# Designing an antibody against 3-dehydroquinate synthase

The target is 3-dehydroquinate synthase from an unclassified Clostridium, possibly a single domain of it.

Target sequence: MKISFIKYEKDYQIPKLLGMNIEEIKEPEEIDNKIEELKKQKYTTIVIPNELASFSQDIISKYKYDPTLNIIIIPSKDN

Starting antibody Fv: VH: EVKLEESGGGLVQPGGSMKLSCAASGFIFKYFEMDWVRQSPEKGLEWVAEINPKKKNYAIHYAESVKGRFTVSRDDSKSSVYLQMNSLRAEDTGIYYCSGYPKSYWGQGTLVTVSA VL: QVVLTQSPGIMSASPGEKVTITCSASSSVDRVYWFQQKPGTSPKLWIYSTSSLASGVPARFRGSGSGTSYSLTISRMEAEDAATYYCQQRSSGTITFGGGTKLEIK

Co-folded model of the target and the binder:
């Protein structure tokens, strides 16, 4: 199991204590490419805040039934 | 099935006022920055105003050409953005689009004609 | 305010020709966006973050550049590529478009 979290710029609520890989994007339009990049790097689980997930609905739908990738959506801070 | 639909355009005299509306559906509107962009044959695409989401404190910015005359607002409960235009001038004539960022969603536009 | 100057303003290309459209910024920017617009339709995002193709955009399109100099390239012109192309930059409180490049099929 290879797990990555994707964070959006200035998000200080980081799950560092879980030992997860953490990928930062600076601009929200990068989210789709970051998901595809992580899949190519063989990550099996990608954890995304709800705000970023709202910008990647097409990609999340694409992988909804893909047994090789699990996209987990978590609450966004202050939203 | 993302949709942005502008309305409220039409003919107005110089010095007059008009309010445009943009209704959104098919995406989680409250997270998006919303922009008004207008288009004319003379100037092409021209950004008019932006209104940011709650995370960015609903920050608002205007193009210099409209500052003091136009007011942008949003209502997240109605998934809508508005543009109040006052003291209209001939150079404000054009097609007004509402647009969403970061997934560049665009409406069909509404025509505003400022003519005596 | 960052001014974006597109060149050329109008051009024609035959099917199969390589097309290059440029976008020059008056001061350095981090990235540009490209929009395609056909008559009677809204602009469509074509290239984002300088070089990333939007969904559904043919692989013959390429975006490149940095600083003040950016370009959109079509490796082999097709009839459906005839349109007006706009570059855009975004910064906090300022968004500007280039003047557009009308690309016609010959």
């Amino acid at each position: 199991m290879k797990i990555s979290f994707i964070k959006y710029e200035k998000d200080y609520q980081i799950p560092k204590l879980l030992g997860m890989n953490i990928e930062e994007i600076k601009e929200p339009e990068e989210i789709d490419n970051k998901i595809e990049e992580l899949k190519k790097q063989k990550y099996t689980t990608i954890v995304i805040p709800n705000e970023l997930a709202s910008f990647s609905q097409d990609i999340i739908s694409k992988y909804k039934y893909d047994p090789t990738l699990n996209i987990i959506i978590i609450p966004s801070k202050d939203n | 099935e993302v949709k942005l639909e502008e309305s409220g355009g039409g003919l107005v005299q110089p010095g007059g006022s008009m309010k445009l509306s943009c209704a959104a559906s098919g995406f989680i509107f409250k997270y998006f920055e919303m922009d008004w962009v207008r288009q004319s044959p003379e100037k092409g695409l021209e950004w008019v105003a932006e209104i940011n989401p709650k995370k960015k404190n609903y920050a608002i910015h205007y193009a210099e050409s409209v500052k003091g005359r136009f007011t942008v607002s949003r209502d997240d409960s109605k998934s809508s953005v508005y543009l109040q235009m006052n003291s209209l001038r001939a150079e404000d004539t054009g097609i007004y689009y509402c647009s969403g960022y970061p997934k560049s969603y665009w409406g069909q536009g509404t025509l505003v004609t400022v003519s005596a | 305010q960052v001014v974006l100057t597109q060149s050329p303003g109008i051009m024609s290309a035959s099917p199969g020709e390589k097309v290059t459209i440029t976008c020059s910024a008056s001061s350095s920017v981090d990235r540009v966006y490209w929009f395609q617009q056909k008559p009677g339709t809204s602009p469509k995002l074509w290239i984002y973050s300088t070089s990333s193709l939007a969904s559904g955009v043919p692989a013959r399109f390429r975006g490149s550049g940095s600083g003040t100099s950016y370009s959109l390239t079509i490796s082999r012109m097709e009839a459906e590529d005839a349109a007006t192309y706009y570059c855009q930059q975004r910064s906090s409180g300022t968004i500007t478009f280039g003047g557009g490049t009308k690309l016609e099929i010959k």

The site centers on the target's helical residues P28, E29, D32, N33, N50, E51, S54, F55 and Q57, bordered by loop and strand residues. It combines acidic and polar side chains with the nonpolar surfaces of P28 and F55.

All structures and binding outcomes here are computational estimates, and none has been measured. Numbering runs sequentially along each chain. Each design modifies the baseline, meaning the best design so far.

## Design 1

Heavy-chain position 101 changes from Y to D, and light-chain position 48 from Y to S. Both tyrosines pack against target E29; Y101 also hydrogen-bonds to it, and Y48 to target N33.

The design ranks far lower, with no reliable binding arrangement. Removing both rings and placing a negative charge beside E29 are plausible causes.

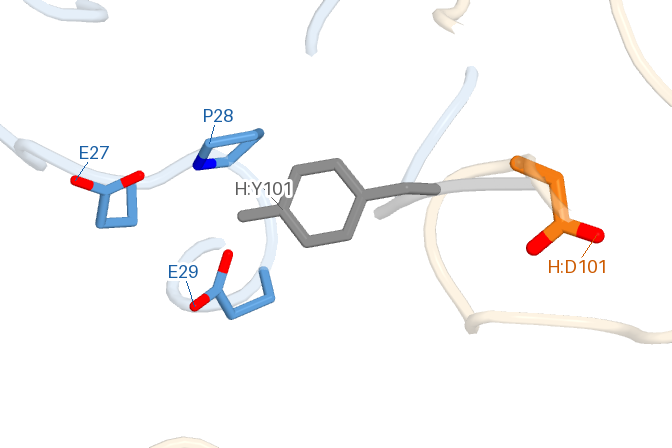
Heavy-chain Y to D at position 101, overlaid on the baseline pose near target E27, P28 and E29, with the old side chain gray, the new orange and the target blue. These views use one predicted model apiece and draw its polar contacts as dashes; the discussion ignores those that don't recur across predictions.

## Design 2

The heavy chain takes K to L at position 55 and K to Y at position 103. K55 forms a salt bridge with target E51, while K103 bridges to target D32 and lies against target F55.

The calculation strongly disfavors the pair and cannot place the antibody with confidence. Neutral replacements cannot form salt bridges, which probably matters on this acidic surface.

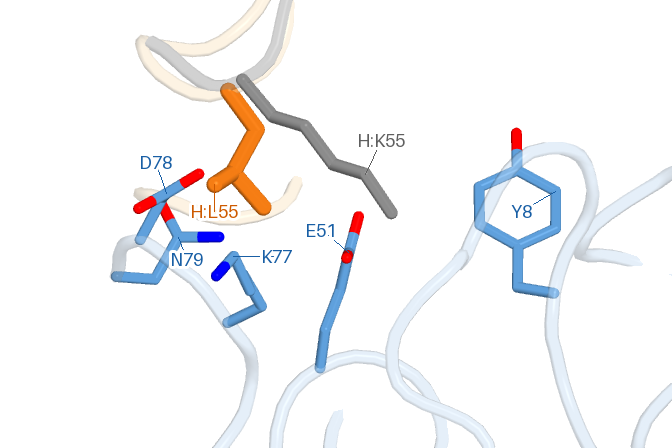
Heavy-chain K to L at position 55, overlaid on the baseline pose near target Y8, E51 and D78.

## Design 3

The changes are P to Q at heavy-chain position 102 and Y to F at light-chain position 33. P102 nestles against target P28, E29 and F55. Y33 packs against E29 and hydrogen-bonds to it.

This design comes out far behind in the prediction, its placement uncertain. Glutamine lacks proline's rigid ring and phenylalanine lacks tyrosine's hydroxyl; either loss could be responsible.

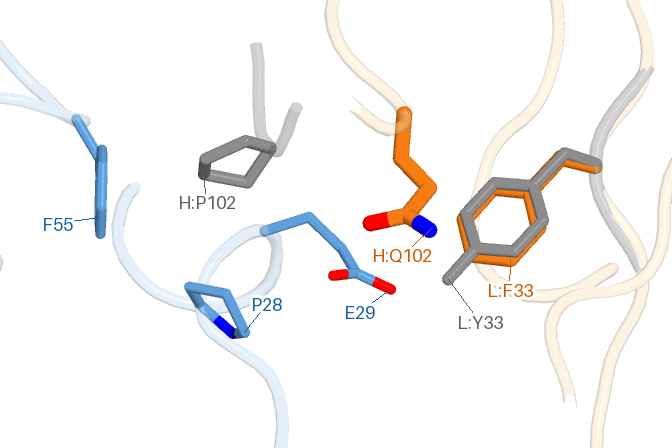
Heavy-chain P to Q at position 102 and light-chain Y to F at position 33, overlaid on the baseline pose near target P28, E29 and F55.

## Design 4

The light chain takes R to G at position 31 and Y to R at position 48. R31 forms a salt bridge with target E27, and Y48 contacts target E29 and N33.

The pair is predicted to weaken binding greatly. G31 makes no lasting contact and R48 only grazes E29, although heavy-chain K103 gains a bridge to target D58. A positive charge apparently helps little unless well placed.

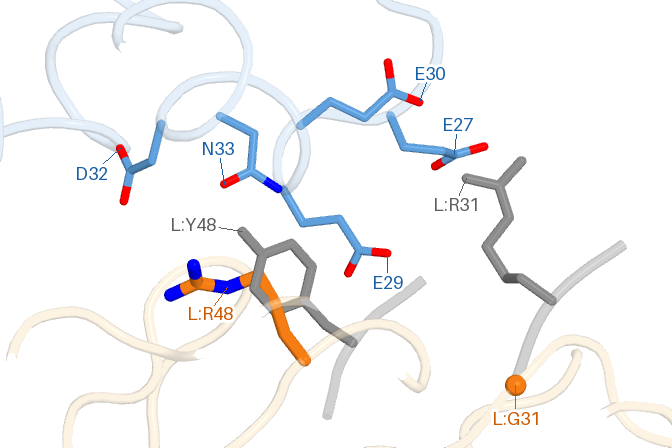
Light-chain R to G at position 31 and Y to R at position 48, near target E27, E29 and N33.

## Design 5

Heavy-chain position 56 changes from K to Y, and light-chain position 33 from Y to N. K56 has no persistent target contact, whereas Y33 holds target E29.

The design ranks much lower and has no dependable pose. Asparagine may be too short to replace tyrosine, though the heavy-chain change could also contribute.

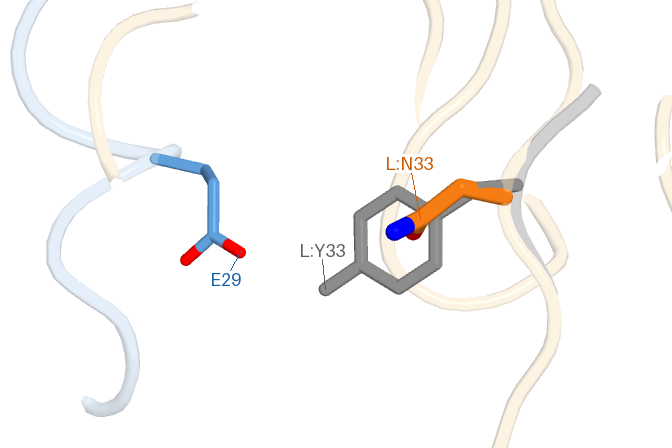
Light-chain Y to N at position 33, beside target E29.

## Design 6

Here the changes are F to Y at heavy-chain position 32 and S to T at light-chain position 52. F32 packs against target F55, and S52 hydrogen-bonds to target N33.

The ranking is essentially unchanged, so the baseline stays. Both replacements preserve their contacts, as their similar chemistry suggests, although light-chain Y48 loses its bond to N33.

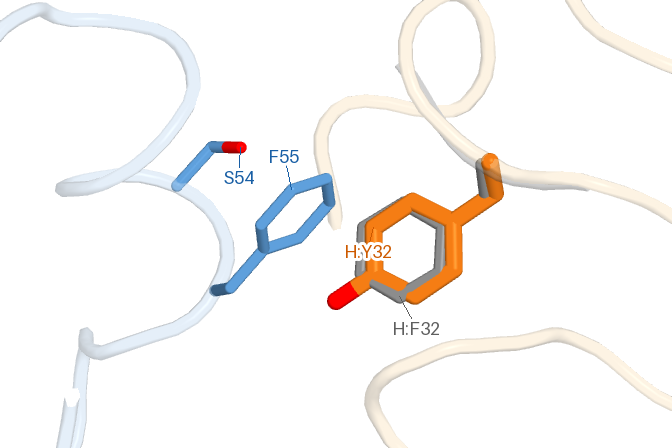
Heavy-chain F to Y at position 32, beside target S54 and F55.

## Design 7

The heavy chain takes G to N at position 26 and Y to T at position 31. G26 brushes target Q57. Y31 hydrogen-bonds to target N50 and spreads across N50, E51, S54 and F55.

The calculation strongly disfavors this design and finds no convincing pose. Threonine probably cannot cover the same surface, and replacing glycine may strain the loop.

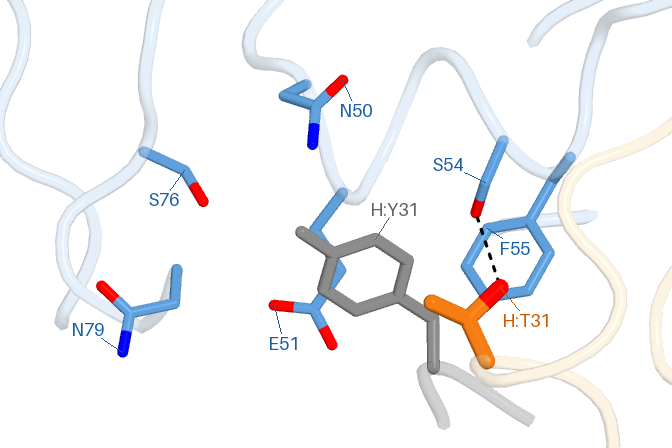
Heavy-chain Y to T at position 31, near target N50, E51, S54 and F55.

## Design 8

This design combines F to I at heavy-chain position 32 with Y to L at light-chain position 33. The original rings rest on target F55 and E29, respectively.

It ranks lower. I32 packs against target S54 and F55, and heavy-chain V2 and F27 reach target Q57, but L33 lets go of E29. The added packing seemingly cannot offset that loss.

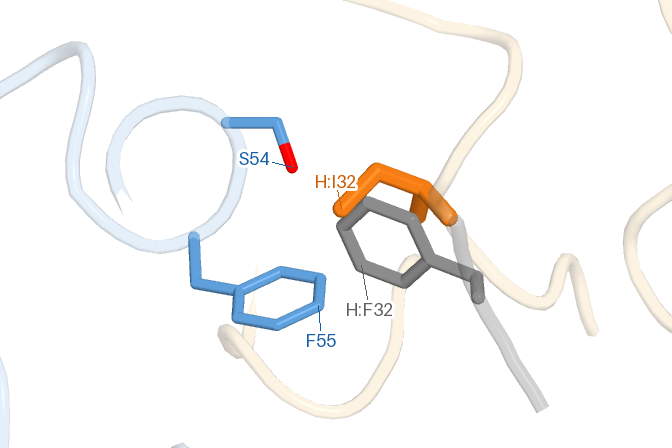
Heavy-chain F to I at position 32, beside target S54 and F55.

## Design 9

Heavy-chain position 28 changes from I to N, and light-chain position 48 from Y to V. I28 packs against target S54, while Y48 contacts target E29 and N33.

The pair is predicted to strengthen binding and becomes the baseline. N28 hydrogen-bonds to S54, and V48 still packs against E29 but makes no bond to N33. Heavy-chain K103 gains a bridge to target D58, while heavy-chain Y31 leaves S54. An amide plausibly suits serine's hydroxyl, but neither change is tested alone.

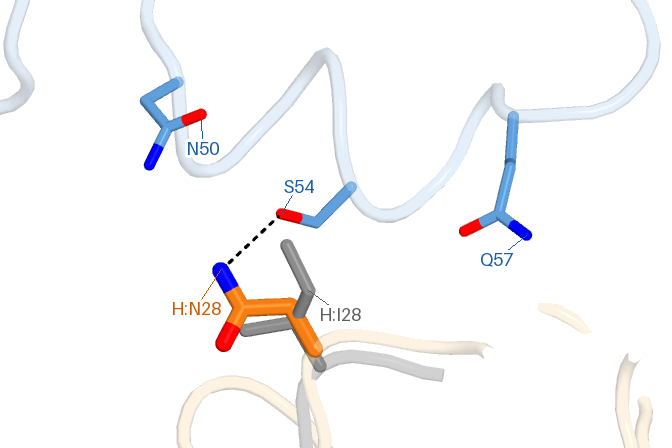
Heavy-chain I to N at position 28, near target N50, S54 and Q57.

## Design 10

The changes are Y to V at heavy-chain position 105 and Y to V at light-chain position 33. Y105 skims target Q57, and Y33 hydrogen-bonds to target E29.

The design falls far behind in the prediction. Neither valine keeps contact, and hydrogen bonds to target S54, Q57 and N33 disappear, despite a new bridge from light-chain R31 to E29. Losing Y33 may loosen the wider interface.

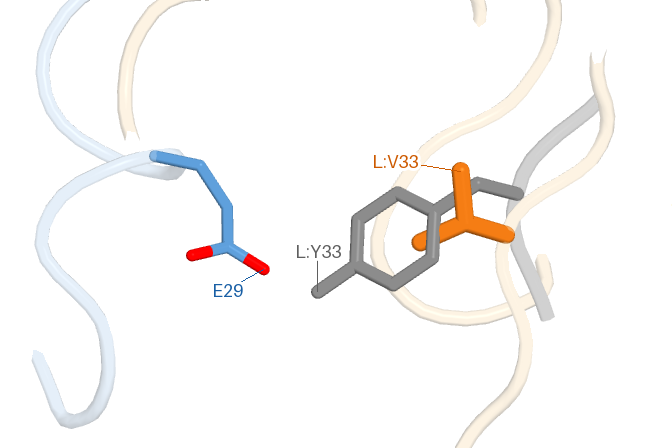
Light-chain Y to V at position 33, beside target E29.

## Design 11

Heavy-chain position 33 changes from E to Q, alongside light-chain V to Y at position 48 and T to S at position 94. Only V48 has a steady contact, against target E29.

The calculation favors this design, and all three changes carry forward. The restored Y48 packs against E29, Q33 and S94 make no lasting contact, and heavy-chain K103 loses its bridge to target D58. These contacts do not explain the gain, though removing a negative charge near an acidic target might help.

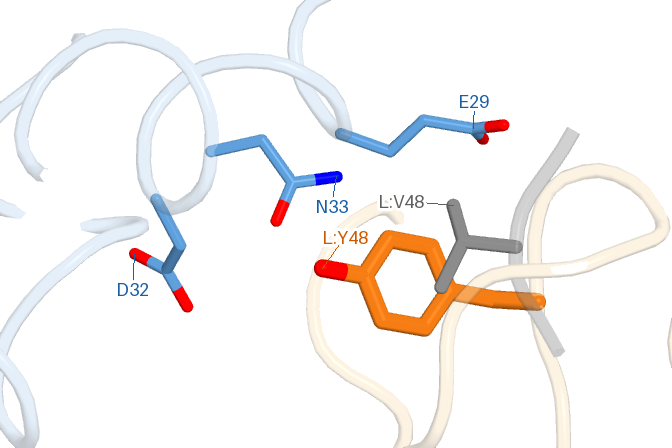
Light-chain V to Y at position 48, near target E29, D32 and N33.

## Design 12

The heavy chain takes K to N at position 54 and K to R at position 55. K54 has no stable contact, while K55 forms salt bridges with target E9 and E51.

The design ranks higher and becomes the baseline. N54 packs against target D78 and hydrogen-bonds with target N79. R55 bridges to target D11 and E51, packs against target Y8 and bonds to N79 through its backbone. Arginine's broad charged group and asparagine's amide probably help the loop engage this edge of the site.

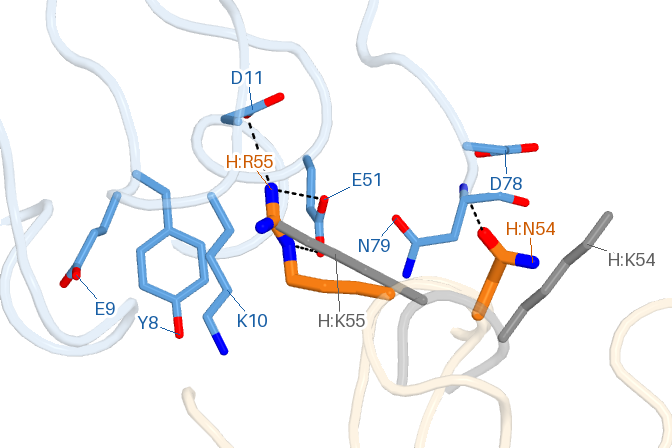
Heavy-chain K to N at position 54 and K to R at position 55, near target Y8, D11, E51, D78 and N79.

## Design 13

The heavy-chain changes are F to L at position 32 and R to K at position 55. F32 rests on target F55, and R55 contacts target Y8, D11, E51 and N79.

Predicted binding weakens sharply, and the antibody shifts. L32 packs against target S54 and F55, and K55 bridges to target E9 and E51, but hydrogen bonds to target N50, S54 and Q57 vanish. Keeping charge and hydrophobicity seems insufficient when shape changes.

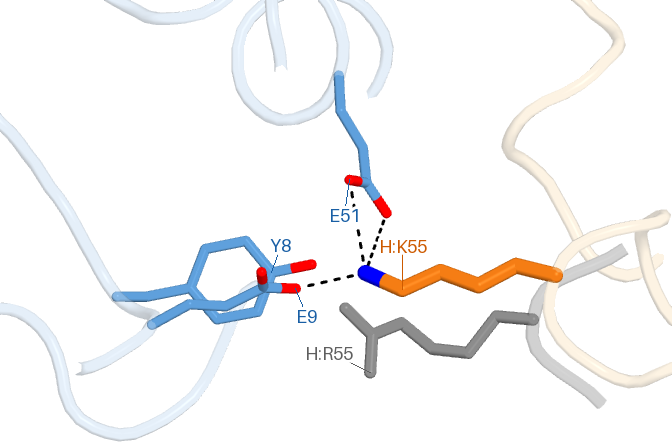
Heavy-chain R to K at position 55, with the baseline overlaid on the new pose, near target Y8, E9 and E51.

## Design 14

The heavy chain takes Y to F at position 31 and R to F at position 55. Y31 hydrogen-bonds to target N50, and R55 bridges to target D11 and E51.

The pair is heavily disfavored by the calculation. Both new rings pack against E51, but neither can reproduce those polar interactions. Heavy-chain N28 and N54 also lose hydrogen bonds, which a new bridge from heavy-chain K56 to target E9 apparently cannot offset.

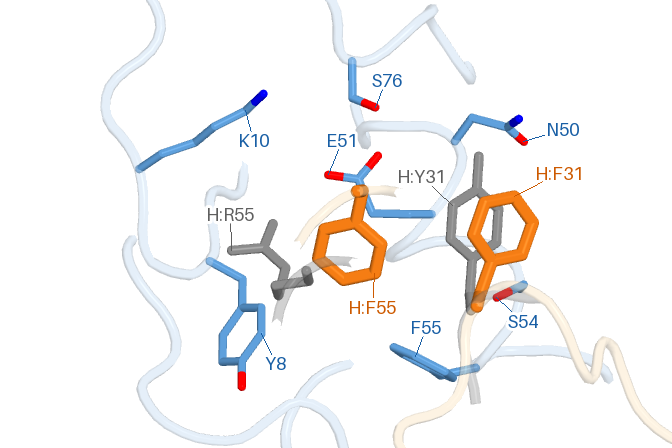
Heavy-chain Y to F at position 31 and R to F at position 55, near target Y8, N50, E51 and F55.

## Design 15

The heavy-chain changes are Y to F at position 58 and Y to R at position 101. Y58 makes no steady contact. Y101 packs against target P28 and E29 and hydrogen-bonds to E29.

The design ranks far lower. F58 stays out of contact, and R101 forms a salt bridge with E29 but loses the packing. Light-chain Y33 and S49 gain bonds to target E27, while heavy-chain contacts with target S54, N79 and Y8 are lost. The tyrosine ring may help position the whole interface.

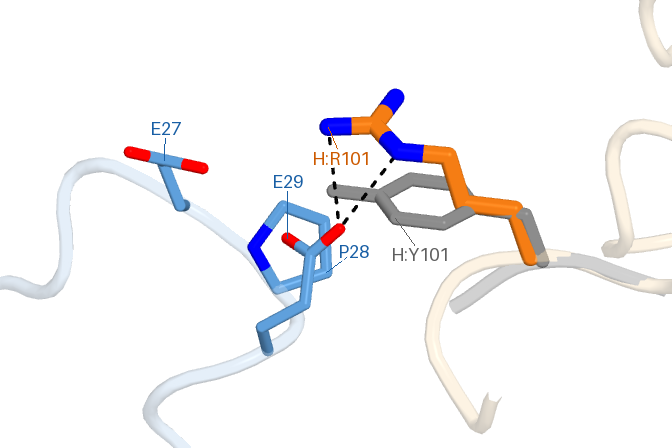
Heavy-chain Y to R at position 101, near target E27, P28 and E29.

## The best design

Design 12 is the best overall, ranking far above the start with a confidently predicted interface. It carries heavy-chain N28, Q33, N54 and R55, plus light-chain S94.

Final sequence: VH: EVKLEESGGGLVQPGGSMKLSCAASGFNFKYFQMDWVRQSPEKGLEWVAEINPNRKNYAIHYAESVKGRFTVSRDDSKSSVYLQMNSLRAEDTGIYYCSGYPKSYWGQGTLVTVSA VL: QVVLTQSPGIMSASPGEKVTITCSASSSVDRVYWFQQKPGTSPKLWIYSTSSLASGVPARFRGSGSGTSYSLTISRMEAEDAATYYCQQRSSGSITFGGGTKLEIK

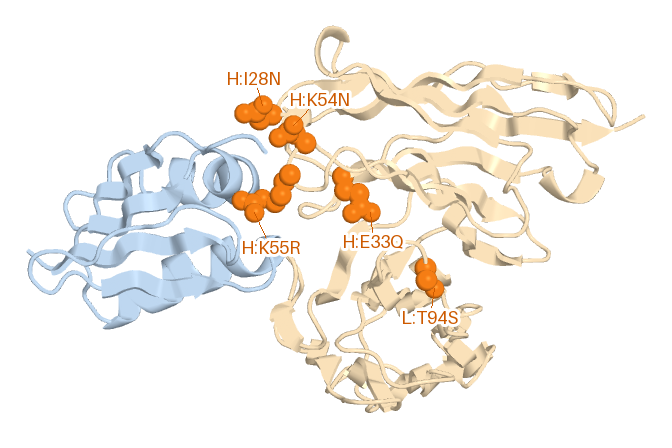
The final complex, with the target pale blue, the antibody pale orange and side chains that differ from the start as orange spheres.

## What the target wants

The predictions favor tyrosines around target E29, where heavy-chain Y101 and light-chain Y33 supply both packing and hydrogen bonds. Light-chain Y48 packs there too, though valine is tolerated, and light-chain S52 offers a small hydroxyl side chain to target N33. Target F55 suits the rings of heavy-chain Y31, P102 and F32, with tyrosine also acceptable at position 32. Y31 additionally bonds to target N50.

Positive charge is favored where it fits: heavy-chain R55 at target D11 and E51, and heavy-chain K103 at target D32. At the edges, heavy-chain N28 and N54 offer amides to target S54 and N79.

The calculations argue against replacing the tyrosines at heavy-chain positions 31 and 101 or light-chain position 33, neutralizing the salt-bridging residues, or giving up ring packing for charge alone. Because every design combines changes, these preferences for individual positions remain inferences.